# Substitutions in a Nanobody Against the Ribosome Maturation Factor RimM

The target is the ribosome maturation factor RimM, and the binder is a nanobody.

Target sequence: MTSTPSPSTADPNSTNDWLPVGTLVGAQGLKGELRLNPASDFPERFTEPGTRWLQAKGSAPKEVELLEGRQLPGKSLYVVRLKGVNNRASAEALVGCTVLVPAKDRPELAEGEFHLLDLVGLEARLAGSDEPIGTVSNLISGGNDLLEIKLNSGKTVLVPFVEAIVPDVQLEEGWLLLTPPPGLLEL

Starting nanobody sequence: QVKLQESGGGLVQPGESLTLSCAVSVRLSDLAMTGWYRQAPGKQREMVASIFSGGTTQYLDSVKGRFTVSRDNTKNTVKLQMNSLKPEDTAIYYCNALLVARGEADMYWGQGTQVTVSS

Structure prediction before any mutation:
């Protein structure tokens, strides 16, 4: 299968990767508040004041300051207030932007230099077998990184990219080792 | 140690819905994954749905479109909304959590809640 890669969640020209945590999906009220559809279940990302970044499609992230946020009663959505966004028209201009924070806690690089994108295409193997069970098809950022594994069956599964589950990465030989929790690969 | 307590099981008719809930004794942000497994009589326990630490979800093929897993990090609860239930969904449903520390991945389990879909 050949596919044109979408722009990755990692910017190859950046010293920091970005973590998408949500999307601005509508204006709330008349005073510039915005409804935010979360891609993160950590409320402090939407409620604690501080720096965030907004990315419109096709543009570089722009720094903004979150002033406050609250979860709508009975809904997953948050309502947030951004510095300088003081009316509905200004809020509506930001609808569709992705809300980003700097990625932290990237897995330490294996010995030598590699980017996380170098993992795409590696064979995935289980302990005690040299036969691959599939191939890494993507990395997904969002809290902990996830490996997307396309299994030999054609199904895809997600595994956390952490040392306990991916204890060995052999870039030169072209494979990585998985020790996943029971049942995860059978989804 | 992570303690998990399920609730919401019961007896229903085919096509009906149930919501399972799981109270978790630690912050969900401390876990790499939470989710639901099930075990039908005479079968092995199988993963039904997972939520990873970043909020991404994944489902067993036979439940996609019918089941929805979700969580509330302020209440430390994980839920499974089960719609359009079928007799083959009959099982004990277990909440689970995956803790990753010091190069080890440990699975924790609740006691389970029975879901029975009568034929």
């Amino acid at each position: 299968m050949t596919s044109t890669p979408s722009p990755s969640t990692a910017d190859p020209n950046s010293t920091n990767d970005w973590l998408p945590v949500g999307t601005l999906v509508g204006a709330q009220g008349l005073k510039g508040e915005l409804r935010l559809n979360p891609a993160s279940d950590f409320p402090e990302r939407f409620t604690e004041p501080g720096t965030r970044w907004l990315q419109a499609k096709g543009s570089a992230p722009k720094e903004v300051e979150l002033l406050e946020g609250r979860q709508l009663p009975g809904k997953s959505l948050y309502v947030v207030r951004l510095k300088g966004v003081n009316n509905r028209a200004s809020a509506e201009a930001l609808v569709g932007c992705t809300v980003l924070v700097p990625a932290k806690d990237r897995p330490e690089l294996a010995e030598g230099e590699f980017h996380l994108l170098d993992l795409v295409g590696l064979e995935a193997r289980l302990a005690g077998s040299d036969e691959p069970i599939g191939t890494v098809s993507n990395l997904i950022s969002g809290g902990n990184d996830l490996l997307e594994i396309k299994l030999n069956s054609g199904k895809t599964v997600l595994v956390p990219f952490v040392e306990a589950i991916v204890p060995d990465v052999q870039l030169e030989e072209g494979w990585l080792l998985l020790t996943p929790p029971p049942g995860l690969l059978e989804l | 140690q992570v303690k998990l307590q399920e609730s919401g099981g019961g007896l229903v008719q085919p096509g009906e819905s149930l919501t399972l809930s799981c109270a978790v004794s630690v912050r969900l942000s401390d876990l790499a994954m939470t989710g639901w497994y099930r075990q039908a009589p005479g079968k092995q326990r199988e993963m039904v749905a997972s939520i990873f630490s970043g909020g991404t979800t994944q489902y067993l093929d036979s439940v996609k479109g019918r089941f929805t897993v979700s969580r509330d990090n302020t209440k430390n609860t994980v839920k499974l909304q089960m719609n359009s239930l079928k007799p083959e969904d009959t099982a004990i449903y277990y909440c689970n959590a995956l803790l990753v520390a010091r190069g080890e991945a440990d699975m924790y389990w609740g006691q389970g809640t029975q879901v029975t879909v009568s034929s």

Every structure and every effect on binding described here is computed; none has been measured in the laboratory.

## 1. Ser53→Asn + Gly103→Asp

The first candidate changes Ser53 in CDR2 and Gly103 in CDR3 of the nanobody, whose residues are numbered sequentially along the chain. It is predicted to bind more tightly than the starting design and becomes the baseline. Ser53 hydrogen-bonds to both the backbone and the side chain of the target's Asn144. Asn53 keeps both bonds and also packs against Gly143, which its longer polar side chain may explain. Gly103 only grazes the target's Ala164, whereas Asp103 packs against Glu163 despite the like charges. Because the two substitutions arrive together, the gain cannot be assigned to either one.

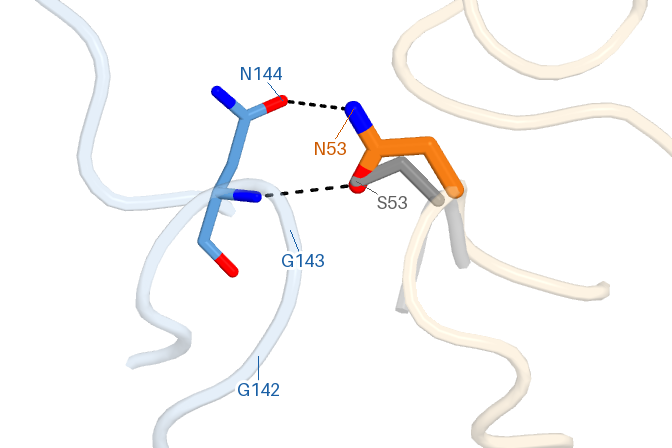
Close-up of Ser53→Asn, with the old side chain in gray, the new one in orange and the target's Gly142, Gly143 and Asn144 in blue. Each close-up shows one of several predicted models, with close polar atoms joined by dashes; the text goes by what most predictions agree on, which may be fewer bonds.

## 2. Gly54→Thr

This candidate replaces Gly54, the CDR2 residue next to Asn53, with threonine. Its predicted affinity is lower, and the baseline is kept. Gly54 lightly touches Gly142 and Gly143 of the target, while Thr54 packs more fully against Gly142. The added contact evidently does not pay for itself in the computation. One plausible reason is size: glycine has no side chain to accommodate where the binder passes this glycine pair.

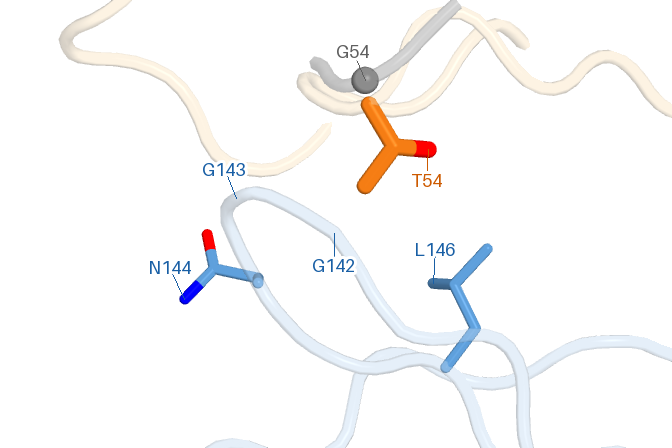
Close-up of Gly54→Thr beside the target's Gly142, Gly143, Asn144 and Leu146.

## 3. Phe52→Ala + Met107→Phe

Here Phe52 in CDR2 becomes alanine and Met107 in CDR3 becomes phenylalanine. The candidate ranks far worse, so neither substitution is carried forward. In the baseline, Phe52 packs against Leu146, Leu158 and Pro160 of the target; Ala52 reaches only Leu146. Met107 lies on Pro181 and Pro182, and Phe107 trades Pro182 for Gly183 and Leu184. Ser29, Ala32 and Met33 of the binder pick up new contacts, but these do not rescue the prediction. Losing a large hydrophobic side chain at position 52 is a likely contributor, although the pair does not separate it from the change at 107.

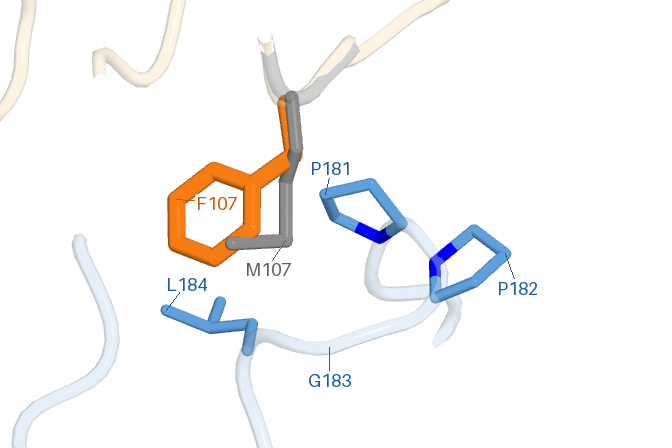
Close-up of Met107→Phe, with the target's Pro181, Pro182, Gly183 and Leu184 drawn.

## 4. Gly54→Arg + Val100→Ser

Arginine replaces Gly54 in CDR2, and serine replaces Val100 in CDR3. Predicted affinity falls, leaving the baseline unchanged. For all its length, Arg54 makes only slight contact with the target's Gly142. Val100 packs against Val162, whereas Ser100 merely grazes Val162 and Asn144, as might be expected when a hydrophobic side chain gives way to a small polar one. The nanobody also shifts on the target: Leu98 gains a contact with Ile165, and Asn53 loses its hydrogen bond to the Asn144 side chain. The contributions of the two substitutions remain mixed.

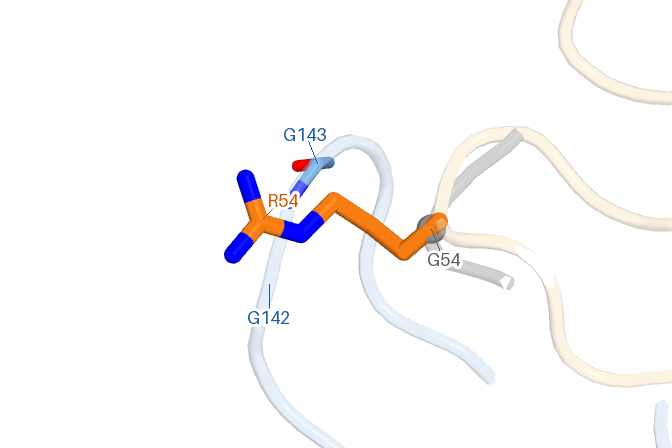
Close-up of Gly54→Arg near the target's Gly142 and Gly143.

## 5. Ala32→Leu

Ala32, in CDR1, is enlarged to leucine. The candidate ranks level with the baseline, which is retained. Ala32 only brushes the target's Asn144, while Leu32 packs against Asn144, Pro160 and Val162, and Val100 of the binder gains a contact with Ala164. Against that, Asn53 no longer hydrogen-bonds to the Asn144 side chain. The extra hydrophobic contact and the lost polar one may roughly offset each other.

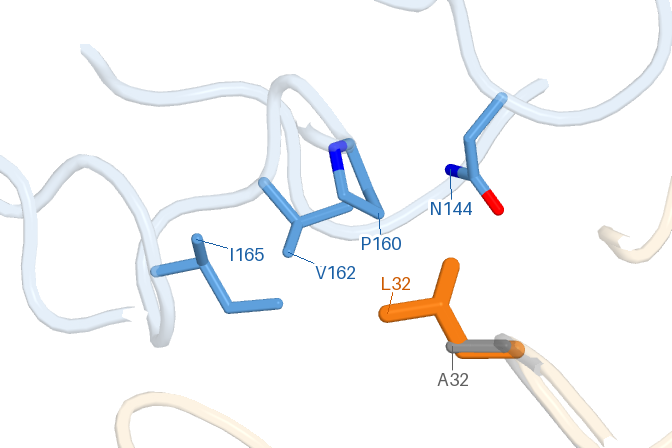
Close-up of Ala32→Leu with the target's Asn144, Pro160, Val162 and Ile165.

## 6. Arg102→Leu

In this candidate, the charged Arg102 of CDR3 becomes leucine. Predicted affinity is essentially unchanged, and the substitution is not adopted. Arg102 makes only light contact with Glu163 and Ala164 of the target, with no salt bridge to Glu163 in the model; Leu102 touches Ala164 alone. Elsewhere, Gln58 gains a hydrogen bond to the backbone of Thr156, while Asn53 loses the one to the Asn144 side chain. With so little contact at position 102 before or after, a small effect is unsurprising.

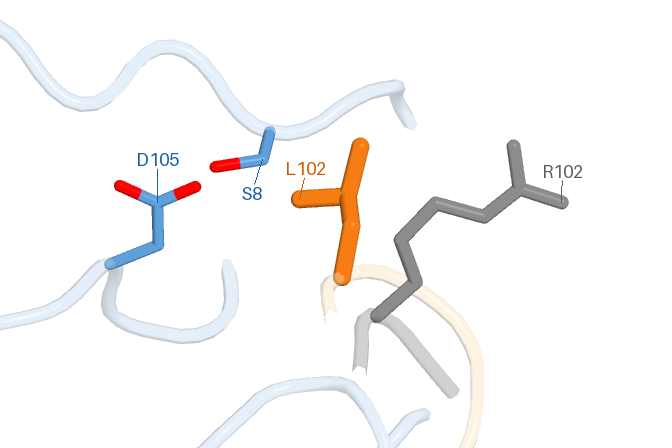
Close-up of Arg102→Leu, with Ser8 and Asp105 of the target drawn.

## 7. Thr56→Arg + Tyr59→Asp

Two CDR2 residues change: Thr56 to arginine and Tyr59 to aspartate. The pair is predicted to bind about as tightly as the baseline, which stays in place. Thr56 packs against the target's Leu146. Arg56 extends over Ile140, Leu146 and Leu158, yet this broader contact brings no predicted gain. These neighbors are hydrophobic and offer the arginine's charge no partner, which may limit its value. Tyr59 lightly touches Leu187, and Asp59 has no lasting contact with the target.

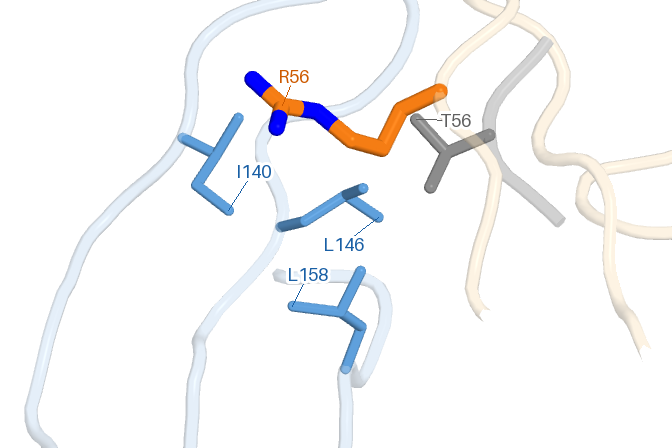
Close-up of Thr56→Arg against the target's Ile140, Leu146 and Leu158.

## 8. Tyr59→Trp

Tyr59 in CDR2 is exchanged for tryptophan, a larger aromatic residue. The candidate and the baseline rank about equally, so the baseline carries on. Tyr59 makes slight contact with Leu187 of the target; Trp59, despite its size, holds no steady contact at all. Asn53 also loses its hydrogen bond to the Asn144 side chain. Position 59 appears to sit at the margin of the interface, where a bulkier ring finds little to pack against.

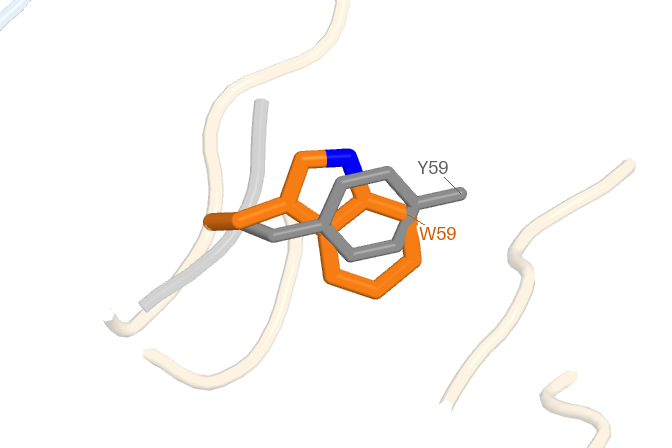
Close-up of Tyr59→Trp, where no target residue is close enough to be drawn.

## 9. Gly54→Leu

Leucine is placed at Gly54 in CDR2. The substitution is computed to be unfavorable, and the baseline is unaltered. Leu54 packs against both Gly142 and Gly143 of the target, where Gly54 only skims them. At the same time, Asn53 next door loses its hydrogen bond to the Asn144 side chain. A bulky hydrophobic side chain may crowd this part of the interface, so that more contact does not mean a better predicted fit.

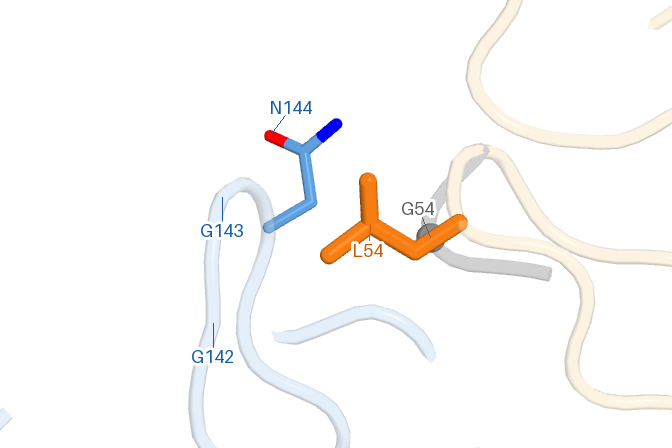
Close-up of Gly54→Leu with the target's Gly142, Gly143 and Asn144.

## 10. Thr56→Ser

Thr56 in CDR2 is trimmed to serine, which keeps the hydroxyl but drops a methyl group. Predicted affinity does not change appreciably, and the baseline remains as it was. Thr56 packs against the target's Leu146; Ser56 makes only light contact with Ile140, Leu146 and Leu158. The change in size is small, which fits the small effect.

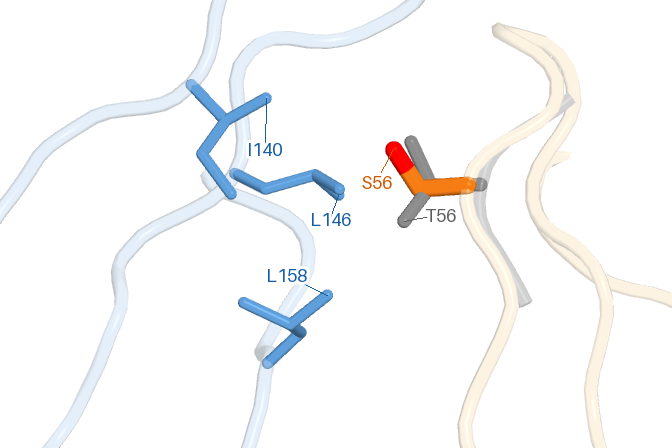
Close-up of Thr56→Ser near the target's Ile140, Leu146 and Leu158.

## 11. Gln58→Phe + Asp103→Trp

Aromatic residues replace Gln58 in CDR2 and Asp103 in CDR3. Taken together, they leave the ranking about where it was, and the baseline holds. Gln58 hydrogen-bonds to the backbone of the target's Leu158 and packs against Leu158 and Leu187. Phe58 packs against Thr156 and Leu158 but cannot replace the side-chain hydrogen bond. Asp103 packs against Glu163, while Trp103 only grazes Glu163 and Ala164. The binder shifts, and the Asn53 hydrogen bond to the Asn144 side chain disappears. Gains and losses at the two sites could be masking each other.

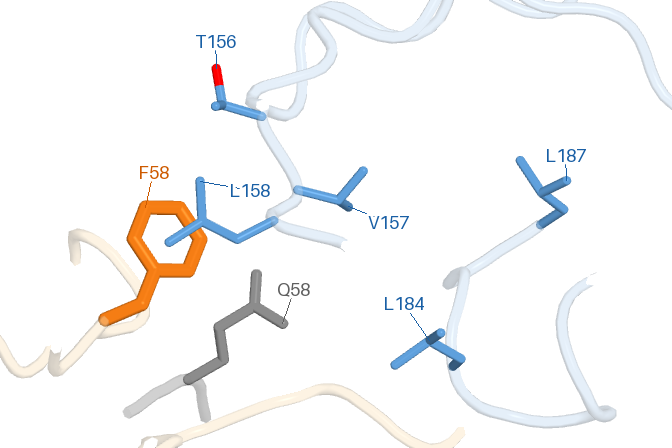
Close-up of Gln58→Phe with the target's Thr156, Val157, Leu158, Leu184 and Leu187.

## 12. Gly54→Leu + Asp103→Asn

Leucine at position 54 returns, now joined by Asp103→Asn in CDR3. This candidate ranks worse, and the baseline is not replaced. As before, Leu54 packs against the target's Gly142 and Gly143, and Asn53 loses its hydrogen bond to the Asn144 side chain. Asn103 removes the like charge facing Glu163, but its contact with Glu163 and Ala164 is slight. Since Gly54→Leu is unfavorable by itself, it could account for this result; what Asn103 contributes is unresolved.

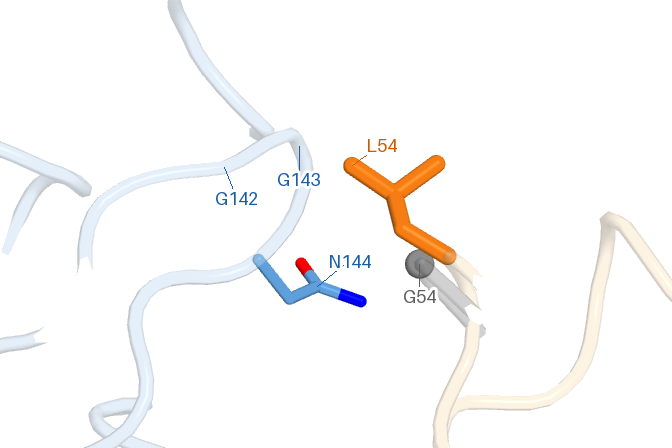
Close-up of Gly54→Leu, from the candidate that also carries Asp103→Asn, with the target's Gly142, Gly143 and Asn144.

## 13. Gly54→Glu + Ala105→Pro

Glutamate takes the place of Gly54 in CDR2, and proline that of Ala105 in CDR3. The candidate is predicted to bind more weakly, so the baseline is preserved. Glu54 forms a salt bridge with the target's Arg45 and packs against Gly142 and Gly143. Pro105 packs against Ala164, which Ala105 barely reaches. Even so, the binder shifts and Asn53 loses its hydrogen bond to the Asn144 side chain. The new contacts do not explain the poorer ranking. Any side chain at 54 may be costly here, but Pro105 could also be responsible.

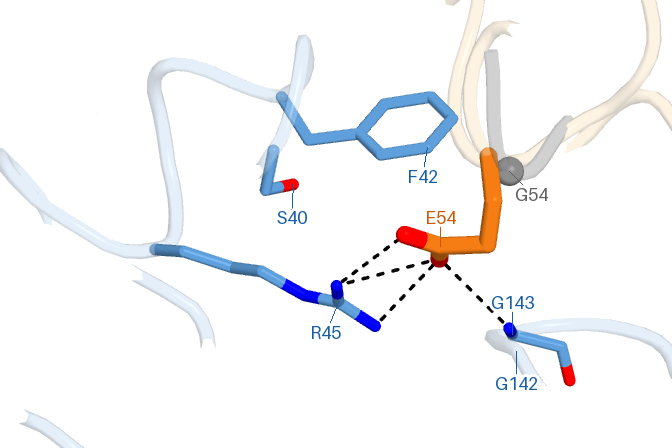
Close-up of Gly54→Glu with the target's Ser40, Phe42, Arg45, Gly142 and Gly143.

## 14. Ala32→Leu + Gln58→Glu

Leucine at CDR1 position 32 is now paired with glutamate at CDR2 position 58. The ranking is again about the same, and neither substitution is carried forward. Leu32 packs against Lys104, Asn144, Pro160 and Val162 of the target. Glu58 retains the hydrogen bond to the Leu158 backbone and the packing on Leu158 but gives up Leu187. Other binder residues gain contacts: Arg27 with Glu44, Tyr37 with Glu186, and the backbone of Val100 through a hydrogen bond to Lys104. Why these additions yield no predicted gain is not evident from the contacts.

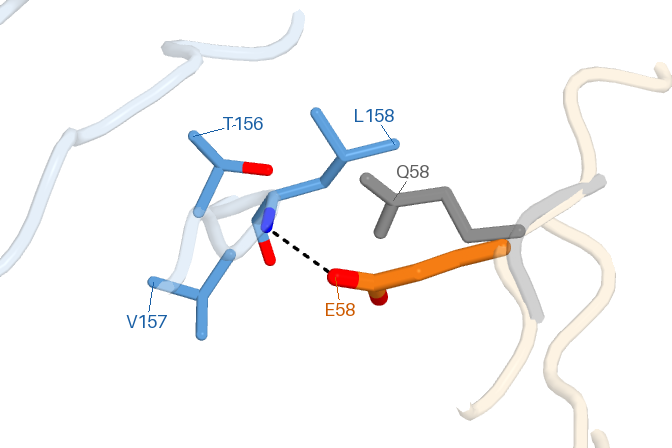
Close-up of Gln58→Glu with the target's Thr156, Val157 and Leu158.

## 15. Gln58→Ala

Gln58 in CDR2 is cut back to alanine. This candidate ranks better and becomes the new baseline. Gln58 hydrogen-bonds to the Leu158 backbone and packs against Leu158 and Leu187 of the target; Ala58 keeps only Leu187. Elsewhere, Asp30 forms a salt bridge with Lys104 and Phe52 adds Leu184 to its contacts. Lys64 comes near the like-charged Lys155, and Asn53 loses its hydrogen bond to the Asn144 side chain. The smaller residue may allow neighboring contacts to settle more favorably, though the contacts alone do not prove this.

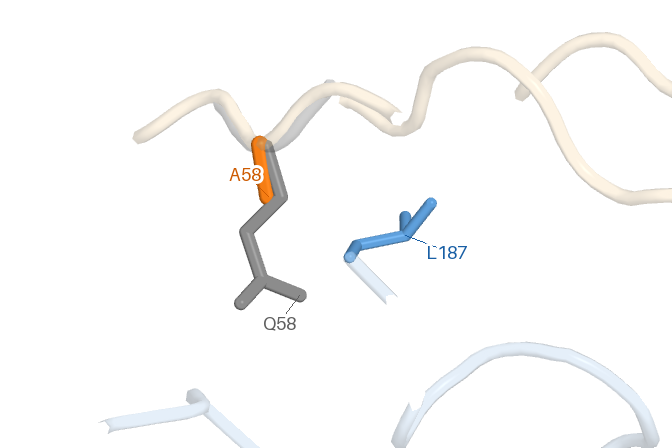
Close-up of Gln58→Ala beside the target's Leu187.

## 16. Ala32→Leu + Val100→Ile

Two hydrophobic residues are enlarged, Ala32 in CDR1 and Val100 in CDR3. Against the new baseline, predicted affinity is lower, and Ala58 is retained without these additions. Leu32 packs against the target's Pro160 and Val162. Ile100 keeps Val162, loses Asp105 and gains Lys104 and Ala164. But the binder shifts: Arg27 loses its salt bridge with Glu48, and Ser29 loses both its packing on Phe42 and its hydrogen bond to Glu44. New contacts by Tyr37 and Met47 do not compensate. The added bulk may favor the shift, but the pair leaves open which residue matters.

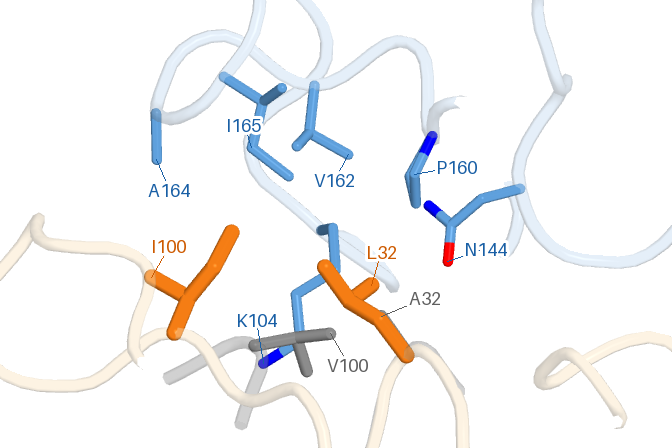
Close-up of Val100→Ile and Ala32→Leu with the target's Lys104, Asn144, Pro160, Val162, Ala164 and Ile165.

## 17. Phe52→Leu

Phe52 in CDR2 becomes leucine, still hydrophobic but smaller and without an aromatic ring. The candidate ranks far worse, and the baseline keeps its phenylalanine. Phe52 packs against Leu146, Leu158, Pro160 and Leu184 of the target; of these, Leu52 holds only Leu146. The binder shifts, losing the salt bridge between Asp30 and Lys104 and the hydrogen bond from Tyr37 to the Pro182 backbone. Hydrophobic character alone seems insufficient here; the size and aromatic ring of phenylalanine probably matter.

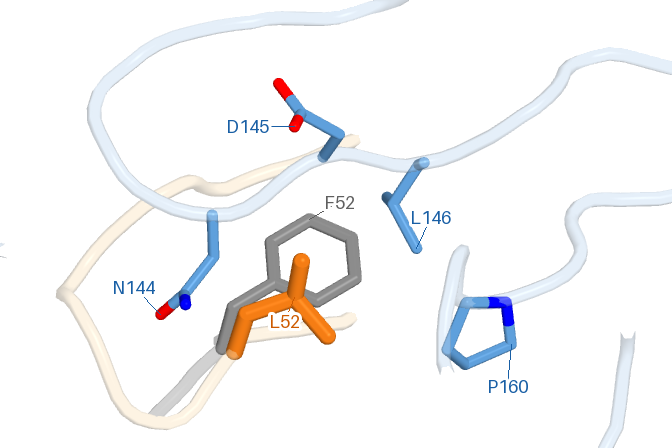
Close-up of Phe52→Leu with the target's Asn144, Asp145, Leu146 and Pro160.

## 18. Tyr59→Val + Leu98→Gly

Valine replaces Tyr59 in CDR2, and glycine replaces Leu98 in CDR3. The combination is computed to be strongly unfavorable, so the baseline is not changed. Tyr59 has only a slight contact with the target's Leu187, which Val59 loses. Leu98 packs against Ile165; Gly98, lacking a side chain, has no steady contact. The shifted binder also loses the salt bridge from Arg27 to Glu48 and the contacts of Ser29 with Phe42 and Glu44. Loss of the hydrophobic Leu98 side chain is a reasonable suspect, but it is not tested alone.

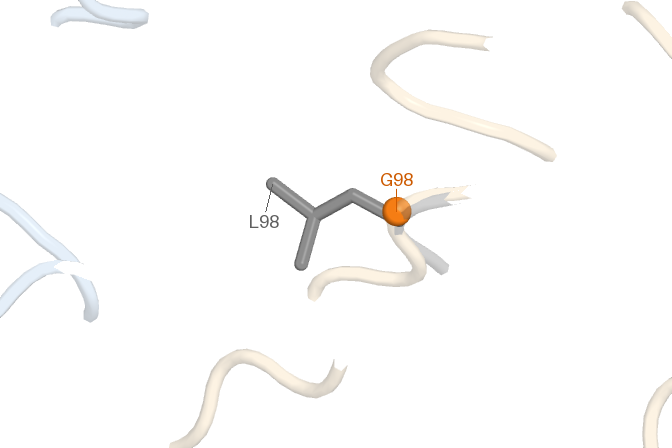
Close-up of Leu98→Gly, where no target residue is close enough to be drawn.

## The best design

The best design overall is the candidate from section 15, which carries Ser53→Asn, Gly103→Asp and Gln58→Ala. It is predicted to bind far more tightly than the starting nanobody.

Final nanobody sequence: QVKLQESGGGLVQPGESLTLSCAVSVRLSDLAMTGWYRQAPGKQREMVASIFNGGTTAYLDSVKGRFTVSRDNTKNTVKLQMNSLKPEDTAIYYCNALLVARDEADMYWGQGTQVTVSS

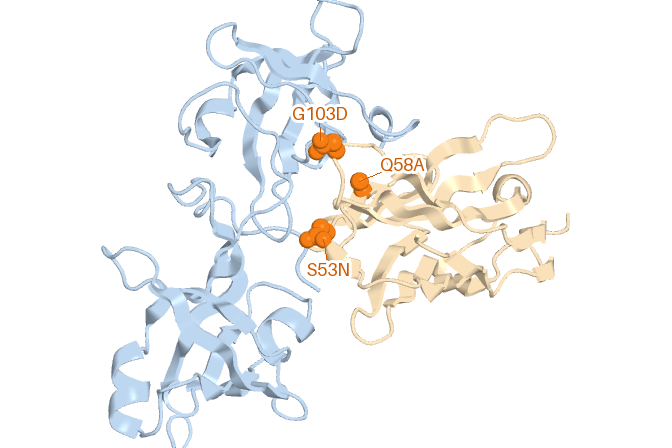
The whole final complex, with the target in pale blue, the binder in pale orange and the side chains that differ from the start shown as orange spheres.

## What this target wants from a binder

The predictions favor a large aromatic residue at position 52, facing the target's Leu146, Leu158, Pro160 and Leu184. Leucine there is strongly unfavorable by itself, and alanine fares equally badly in a pair. Glycine is favored at 54: every replacement tried ranks worse, whether polar, charged or hydrophobic, though some come with a second substitution. At 58, small alanine is preferred to glutamine, while phenylalanine and glutamate bring no gain in their pairs.

Asparagine at 53 and aspartate at 103 improve the prediction together, so their separate value is unknown. In CDR3, keeping hydrophobic Leu98 near Ile165 and Val100 near Val162 is the cautious choice, since replacements appear only in poorer-ranking pairs. Positions 32, 56, 59 and 102 tolerate at least some changes with little predicted effect.

Charge also has a place. In the final model, Asp30 and Asp61 of the binder pair with Lys104 and Lys155 of the target, while Arg27 and Arg71 pair with Glu48 and Asp41. These residues are never substituted, so preserving them is sensible rather than proven. What to avoid is bulk at 54, a reduced side chain at 52, and the assumption that more contacts, or even a new salt bridge, must raise predicted affinity.